User: The target is the DUF1476 domain-containing protein from Bartonella.

Target sequence: MDGMKERADAFEQKYMIDEELRFKANALSNRMIGLWAADRLGKTGEAANEYAKEVVNASFQRSNEEAVVQKIVHDFHASNVEIDESKLRNKMAQLLREAIERVKNS

Starting minibinder: DLFDAFTESVLAFFDDVEELSESMLARRAAQYFRAFMEIMIEFNADDPDDDDEAAREELEALERRARRAEEALIRRLRRRLRRRRRR

Computed backbone of the complex, before any changes:
């Protein structure tokens, strides 16, 4: 188990050195979590797309992951939609792994 | 708008450029604007109400806007580099 974690960590470090690949994967995964959140907020079509743009915009701030989490939590509370922050972070990690694979296979 | 937010974040990210050469600045700027255009293509592909002609025209206008912003950004960063190297 430690060997797999160490290889995964090494892979993530090399990937983070490649700035362009990192930027694309982060932006794509933040779009994906934005669409997921928009669905929970009852948004469809253009409204969902616009919300995802807001989430990607939040990700451009210095503490990008925390800014996205805080935005989504705030928006869910404002709409009286329940949210589990731990579950949200797990979903974001899942979508980042999927985005990395998509960018690598493009 | 998302383009303005992106441009501001890139400028802030490169605000401390004391050790970068002019060629590295240009390469980095091109990388970020190219990646941004790819993301905007993804957003346009997901809009179900866009027709193909309007979407194409909007992306072409955005590409021209991005090219101008990239050139302006490089010019700004070069001026900052000169000021820091004073003398």
């Amino acid at each position: 188990m430690d060997g797999m974690k160490e290889r995964a960590d090494a892979f993530e470090q090399k990937y983070m050195i490649d700035e362009e690949l990192r930027f694309k994967a982060n932006a794509l995964s933040n779009r994906m979590i934005g669409l997921w959140a928009a669905d929970r907020l009852g948004k469809t079509g253009e409204a969902a797309n616009e919300y995802a743009k807001e989430v990607v915009n939040a990700s451009f701030q210095r503490s990008n992951e925390e800014a996205v989490v805080q935005k989504i939590v705030h928006d869910f509370h404002a709409s009286n939609v329940e949210i589990d922050e731990s579950k949200l972070r797990n979903k974001m990690a899942q979508l980042l792994r999927e985005a990395i694979e998509r960018v690598k296979n493009s | 708008d998302l383009f303005d937010a992106f441009t501001e974040s890139v400028l802030a990210f490169f605000d401390d450029v004391e050790e970068l050469s002019e060629s590295m600045l240009a390469r980095r700027a091109a990388q970020y604007f190219r990646a941004f255009m790819e993301i905007m293509i993804e957003f346009n592909a997901d809009d179900p109400d866009d027709d193909d002609e309007a979407a194409r025209e909007e992306l072409e206008a955005l590409e021209r806007r991005a090219r101008r912003a990239e050139e302006a950004l490089i010019r700004r960063l070069r001026r900052r580099l000169r000021r820091r190297r004073r003398r």

Expert: All structures and binding effects discussed here are computed, not measured.

User: What does mutating the binder's E to R at position 63 do?

Expert: It is predicted to weaken binding. E63, in helix 3, has no lasting contact with the target, and the mutant cannot be placed reliably, so contacts don't explain the loss.

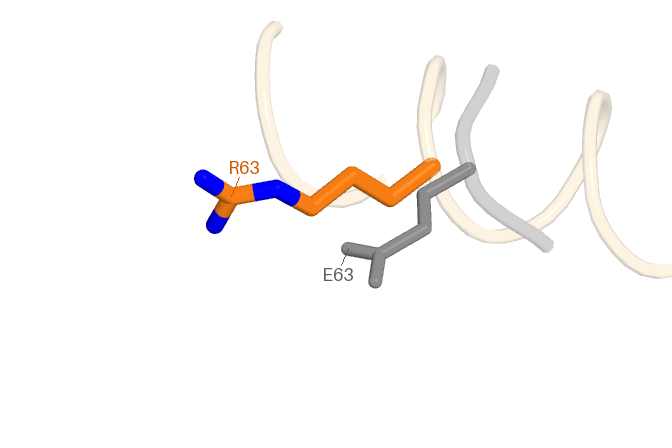
E to R at position 63, overlaid on the earlier pose, with the old side chain gray and the new one orange; target residues, blue in close-ups, are too distant to appear. Here and below, any dashes link polar atoms that lie close in one sampled model; the text counts only contacts that most of the models share.

User: And E to K at position 42?

Expert: This mutant is a much poorer predicted binder, with no dependable pose. E42, in helix 2, only grazes the target's R31. A lysine there may be repelled by that arginine.

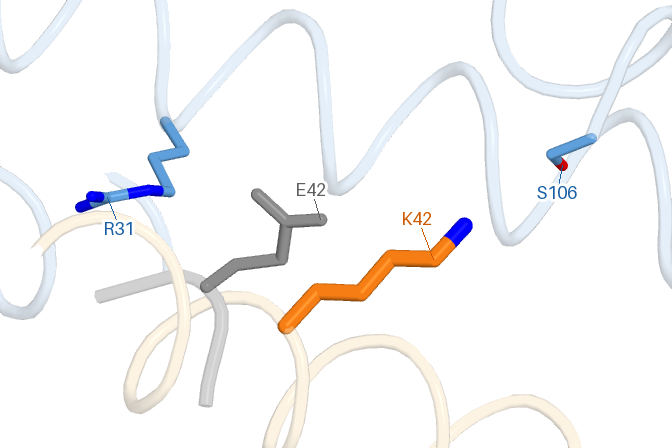
E to K at position 42, with target R31 and S106.

User: What about A to R at position 12?

Expert: The mutation is predicted to strengthen binding. A12, in helix 1, makes no steady contact, whereas the longer arginine hydrogen-bonds to the backbone of target F60 and Q61, plausibly anchoring the helix. Elsewhere, binder R28 gains a salt bridge with target E19. This becomes the running best.

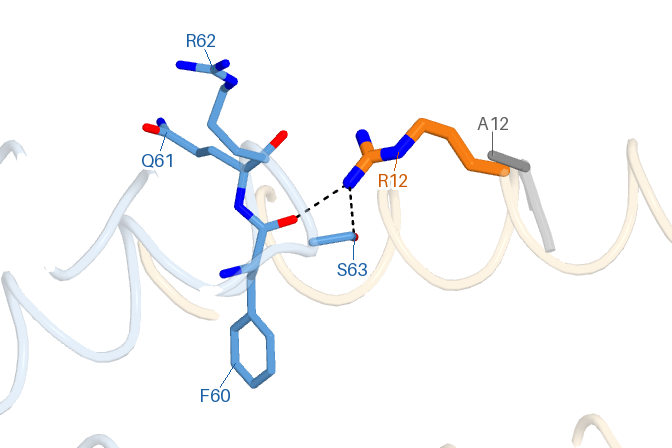
A to R at position 12, the old binder overlaid on the new pose, with target F60, Q61, R62 and S63.

User: Next, R to E at position 34?

Expert: That gives a poorer predicted binder than the running best. R34, in helix 2, forms a salt bridge with target E20, while glutamate finds no steady partner. Losing that charge pair probably outweighs a new one between binder E42 and target R31.

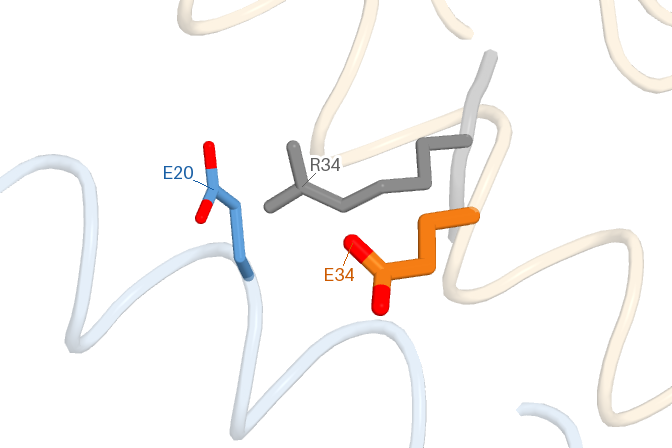
R to E at position 34, with target E20.

User: How does E to A at position 42 fare?

Expert: Predicted binding is essentially unchanged, and the running best stays. Here E42 pairs with target R102, and alanine gives up that salt bridge. Taken with the lysine mutant, this suggests that the acid is dispensable but a positive charge is unwelcome near the target's arginines.

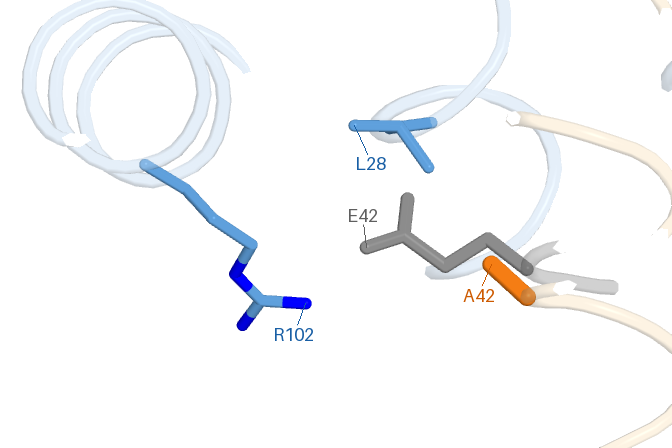
E to A at position 42, with target L28 and R102.

User: What if R to E at position 28 comes with E to R at position 38?

Expert: Together they are predicted to weaken binding sharply. In helix 2, R28 pairs with target E19, and E38 with target K24, despite lying near target E20. The mutant has no trustworthy pose. Each reversal could turn attraction into repulsion, but their effects can't be separated.

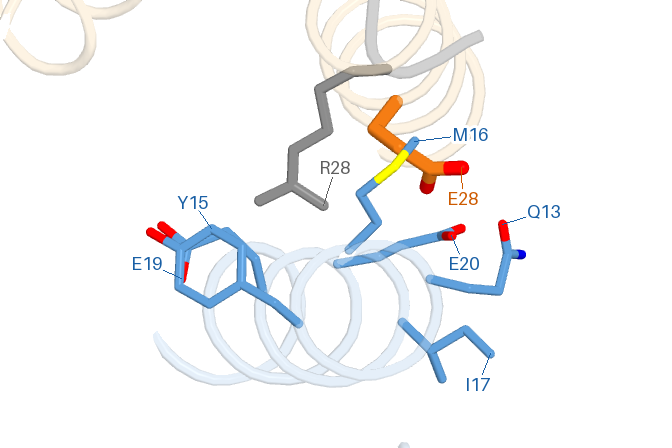
R to E at position 28, overlaid on the earlier pose, with target Y15, M16, E19 and E20 among the residues drawn.

User: And Y to W at position 32 with F to I at position 43?

Expert: The result is a far poorer predicted binder. Y32 rests against target F23 and F43 against target R31, both from helix 2, while the mutant's placement is uncertain. Tryptophan may be too bulky or isoleucine too short; either could be responsible.

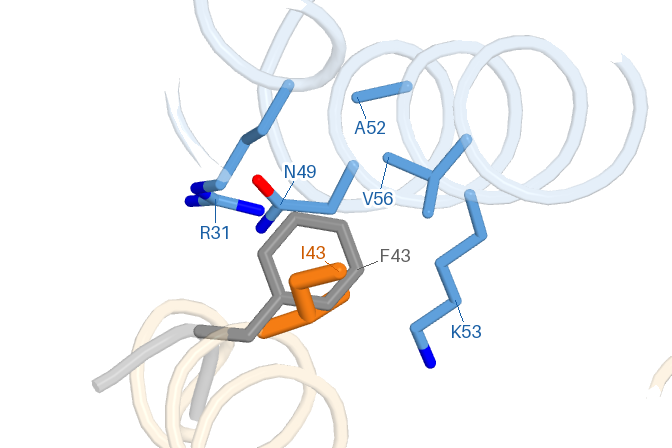
F to I at position 43, with target R31, N49, A52, K53 and V56.

User: What happens with M to Q at position 24?

Expert: Binding is predicted to weaken. M24, in helix 2, has no steady contact, and glutamine adds a hydrogen bond to target E12. However, binder I39 loses touch with target K24, and binder D47 with target N49. A slight shift across the interface may cancel the local gain.

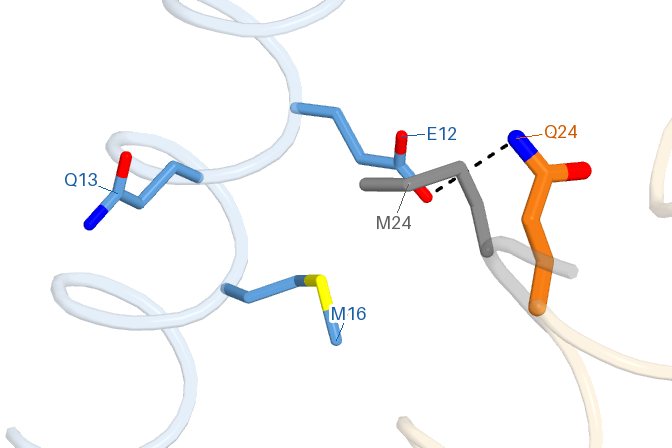
M to Q at position 24, with target E12, Q13 and M16.

User: How about S to W at position 9 plus Q to M at position 31?

Expert: This is a much better predicted binder and becomes the running best. S9, in helix 1, touches target F60, whereas tryptophan lies against both F23 and F60. Q31, in helix 2, just brushes target E20, while methionine lies along E19 and E20. Both plausibly bury more nonpolar surface, though neither can be credited alone.

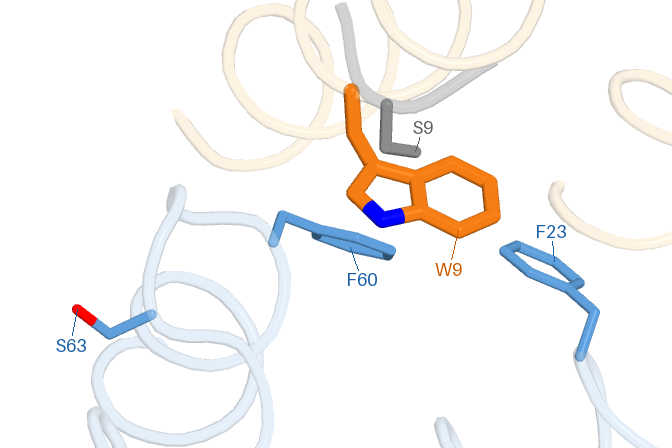
S to W at position 9, with target F23, F60 and S63.

User: What does F to L at position 36 do?

Expert: It is predicted to weaken binding greatly. F36, in helix 2, scarcely meets target F23, and leucine actually makes firmer contact. But binder I39 loses F23, and binder M24 loses target M16. The ring may support the binder's own packing, which target contacts would not reveal.

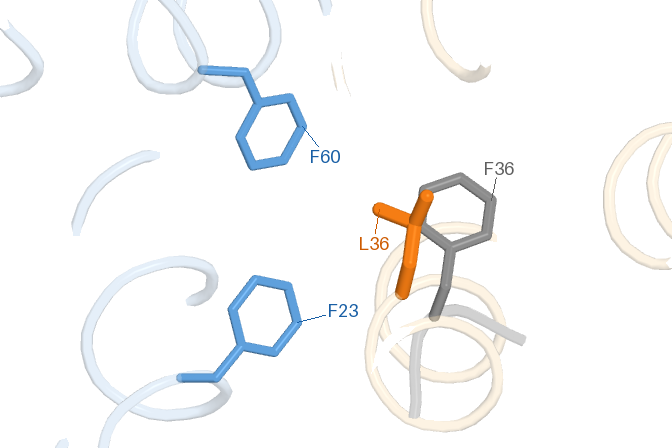
F to L at position 36, with target F23 and F60.

User: And F to E at position 43?

Expert: A far poorer predicted binder results. F43 sits against target L28, R31 and V56. Glutamate forms a salt bridge with R31 but leaves L28 and V56, so a charge pair apparently cannot replace the ring's hydrophobic coverage.

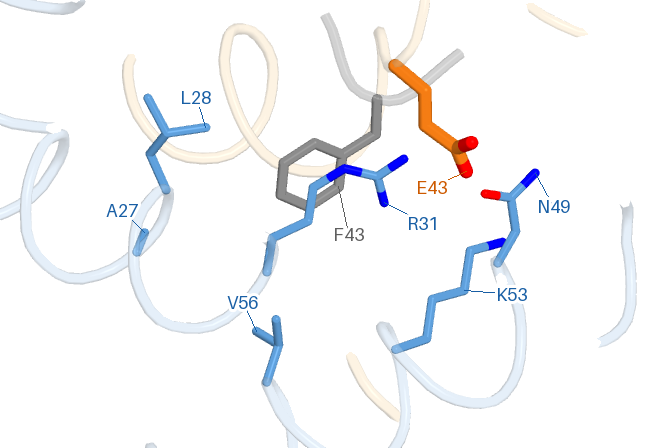
F to E at position 43, with target L28, R31 and V56 among the residues drawn.

User: What about F to K at position 13?

Expert: This mutation is predicted to strengthen binding and joins the running best. F13, in helix 1, hardly reaches target E19, while lysine forms a salt bridge with it. Binder R28 moves from E19 to target E12 and Y15. Having a positive partner for each of those acids likely helps.

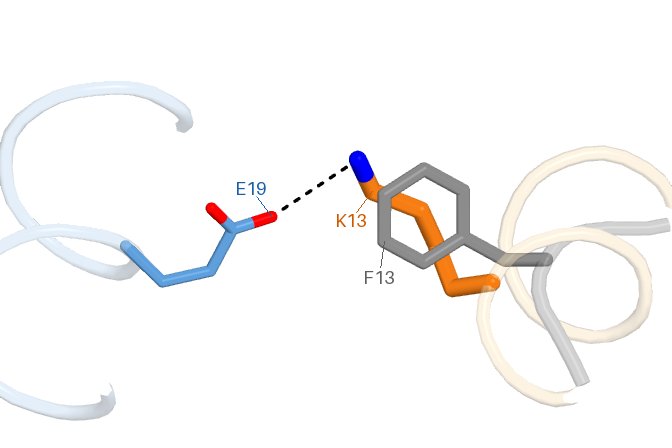
F to K at position 13, with target E19.

User: Next, R to H at position 28 with D to E at position 46?

Expert: The pair makes a poorer predicted binder. R28 forms a salt bridge with target E12 and lies against Y15 and M16; the shorter, mostly neutral histidine keeps only M16. Position 46, in helix 2, pairs with target R31 either way. That points toward the histidine, although it isn't tested alone.

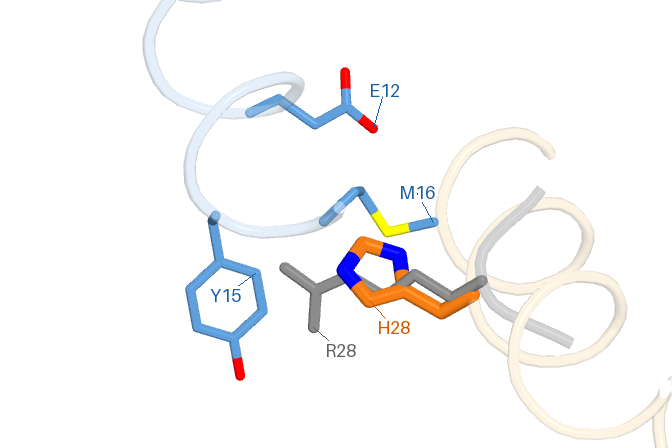
R to H at position 28, with target E12, Y15 and M16.

User: How does D to E at position 47 fare?

Expert: It is about as good a predicted binder as the running best, which stays. D47, in a loop, sits near the like-charged target E46. Glutamate instead pairs with target R31 and touches N49. The contacts look more favorable and don't explain the lack of gain.

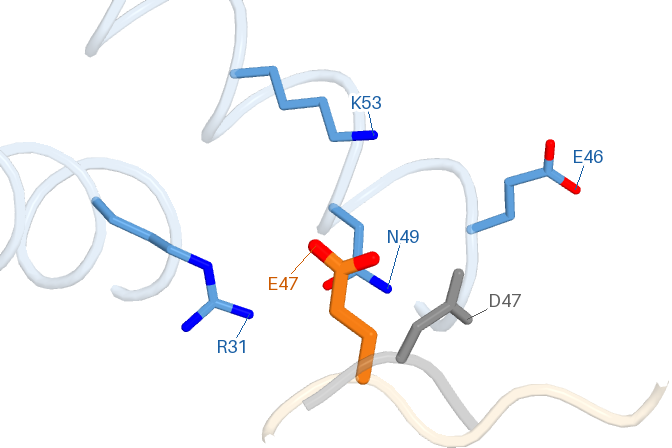
D to E at position 47, with target R31, E46, N49 and K53.

User: And A to G at position 5 with D to E at position 46?

Expert: Predicted binding hardly moves, so neither mutation is kept. Position 5, in helix 1, only skims target N57 and F60 with either residue. Binder E46 keeps the salt bridge with target R31 and adds R102, while binder R12 loses a hydrogen bond to target S63. These changes may offset each other.

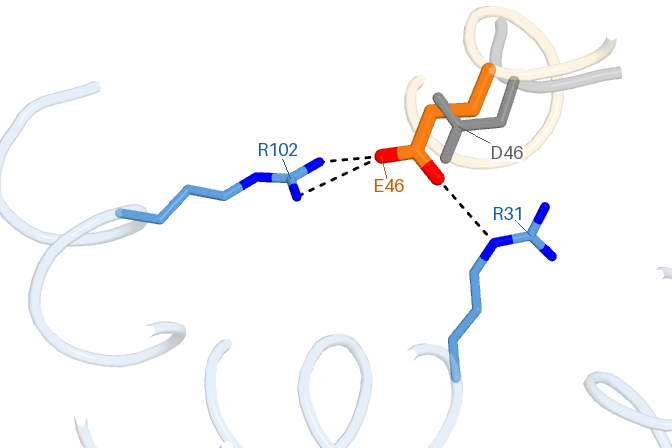
D to E at position 46, with target R31 and R102.

User: What does I to V at position 39 do?

Expert: It leaves predicted binding about level, and the running best stands. I39, in helix 2, nestles against target K24, A27 and L28. The smaller valine keeps K24 and A27, suggesting that this contact with L28 is not essential.

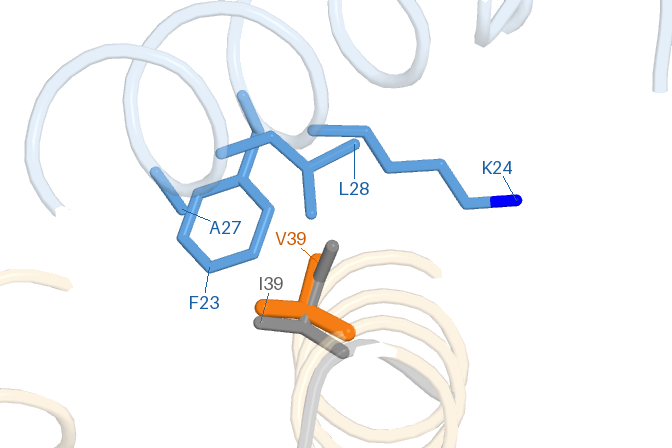
I to V at position 39, with target F23, K24, A27 and L28.

User: Which design is best overall, and what does this target want?

Expert: The best carries S to W at position 9, A to R at position 12, F to K at position 13 and Q to M at position 31. It is a far better predicted binder than the start, with a confidently modelled interface.

Final sequence: DLFDAFTEWVLRKFDDVEELSESMLARRAAMYFRAFMEIMIEFNADDPDDDDEAAREELEALERRARRAEEALIRRLRRRLRRRRRR

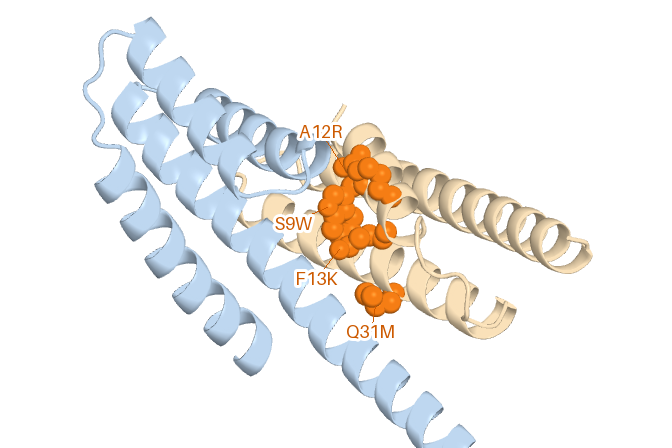
The final complex, with the target pale blue, the binder pale orange and side chains that differ from the start as orange spheres.

The predictions favor hydrophobic coverage of target F23 and F60, supplied by binder L2, F6 and W9, and of target L28 and V56, supplied by binder F43. Binder M31 lies along target M16, E19 and E20, and position 39 accepts isoleucine or valine. Around these, they favor positive side chains at binder positions 13, 28 and 34, facing target E19, E12 and E20, and arginine at 12 to reach the backbone of target F60. Binder E38 pairs with target K24, and either acid at 46 pairs with target R31.

They disfavor lysine at 42, glutamate at 34 or 43, leucine at 36, glutamine at 24 and arginine at 63. In these predictions, an added hydrogen bond or salt bridge does not make up for lost hydrophobic coverage at position 43 or guarantee a gain elsewhere.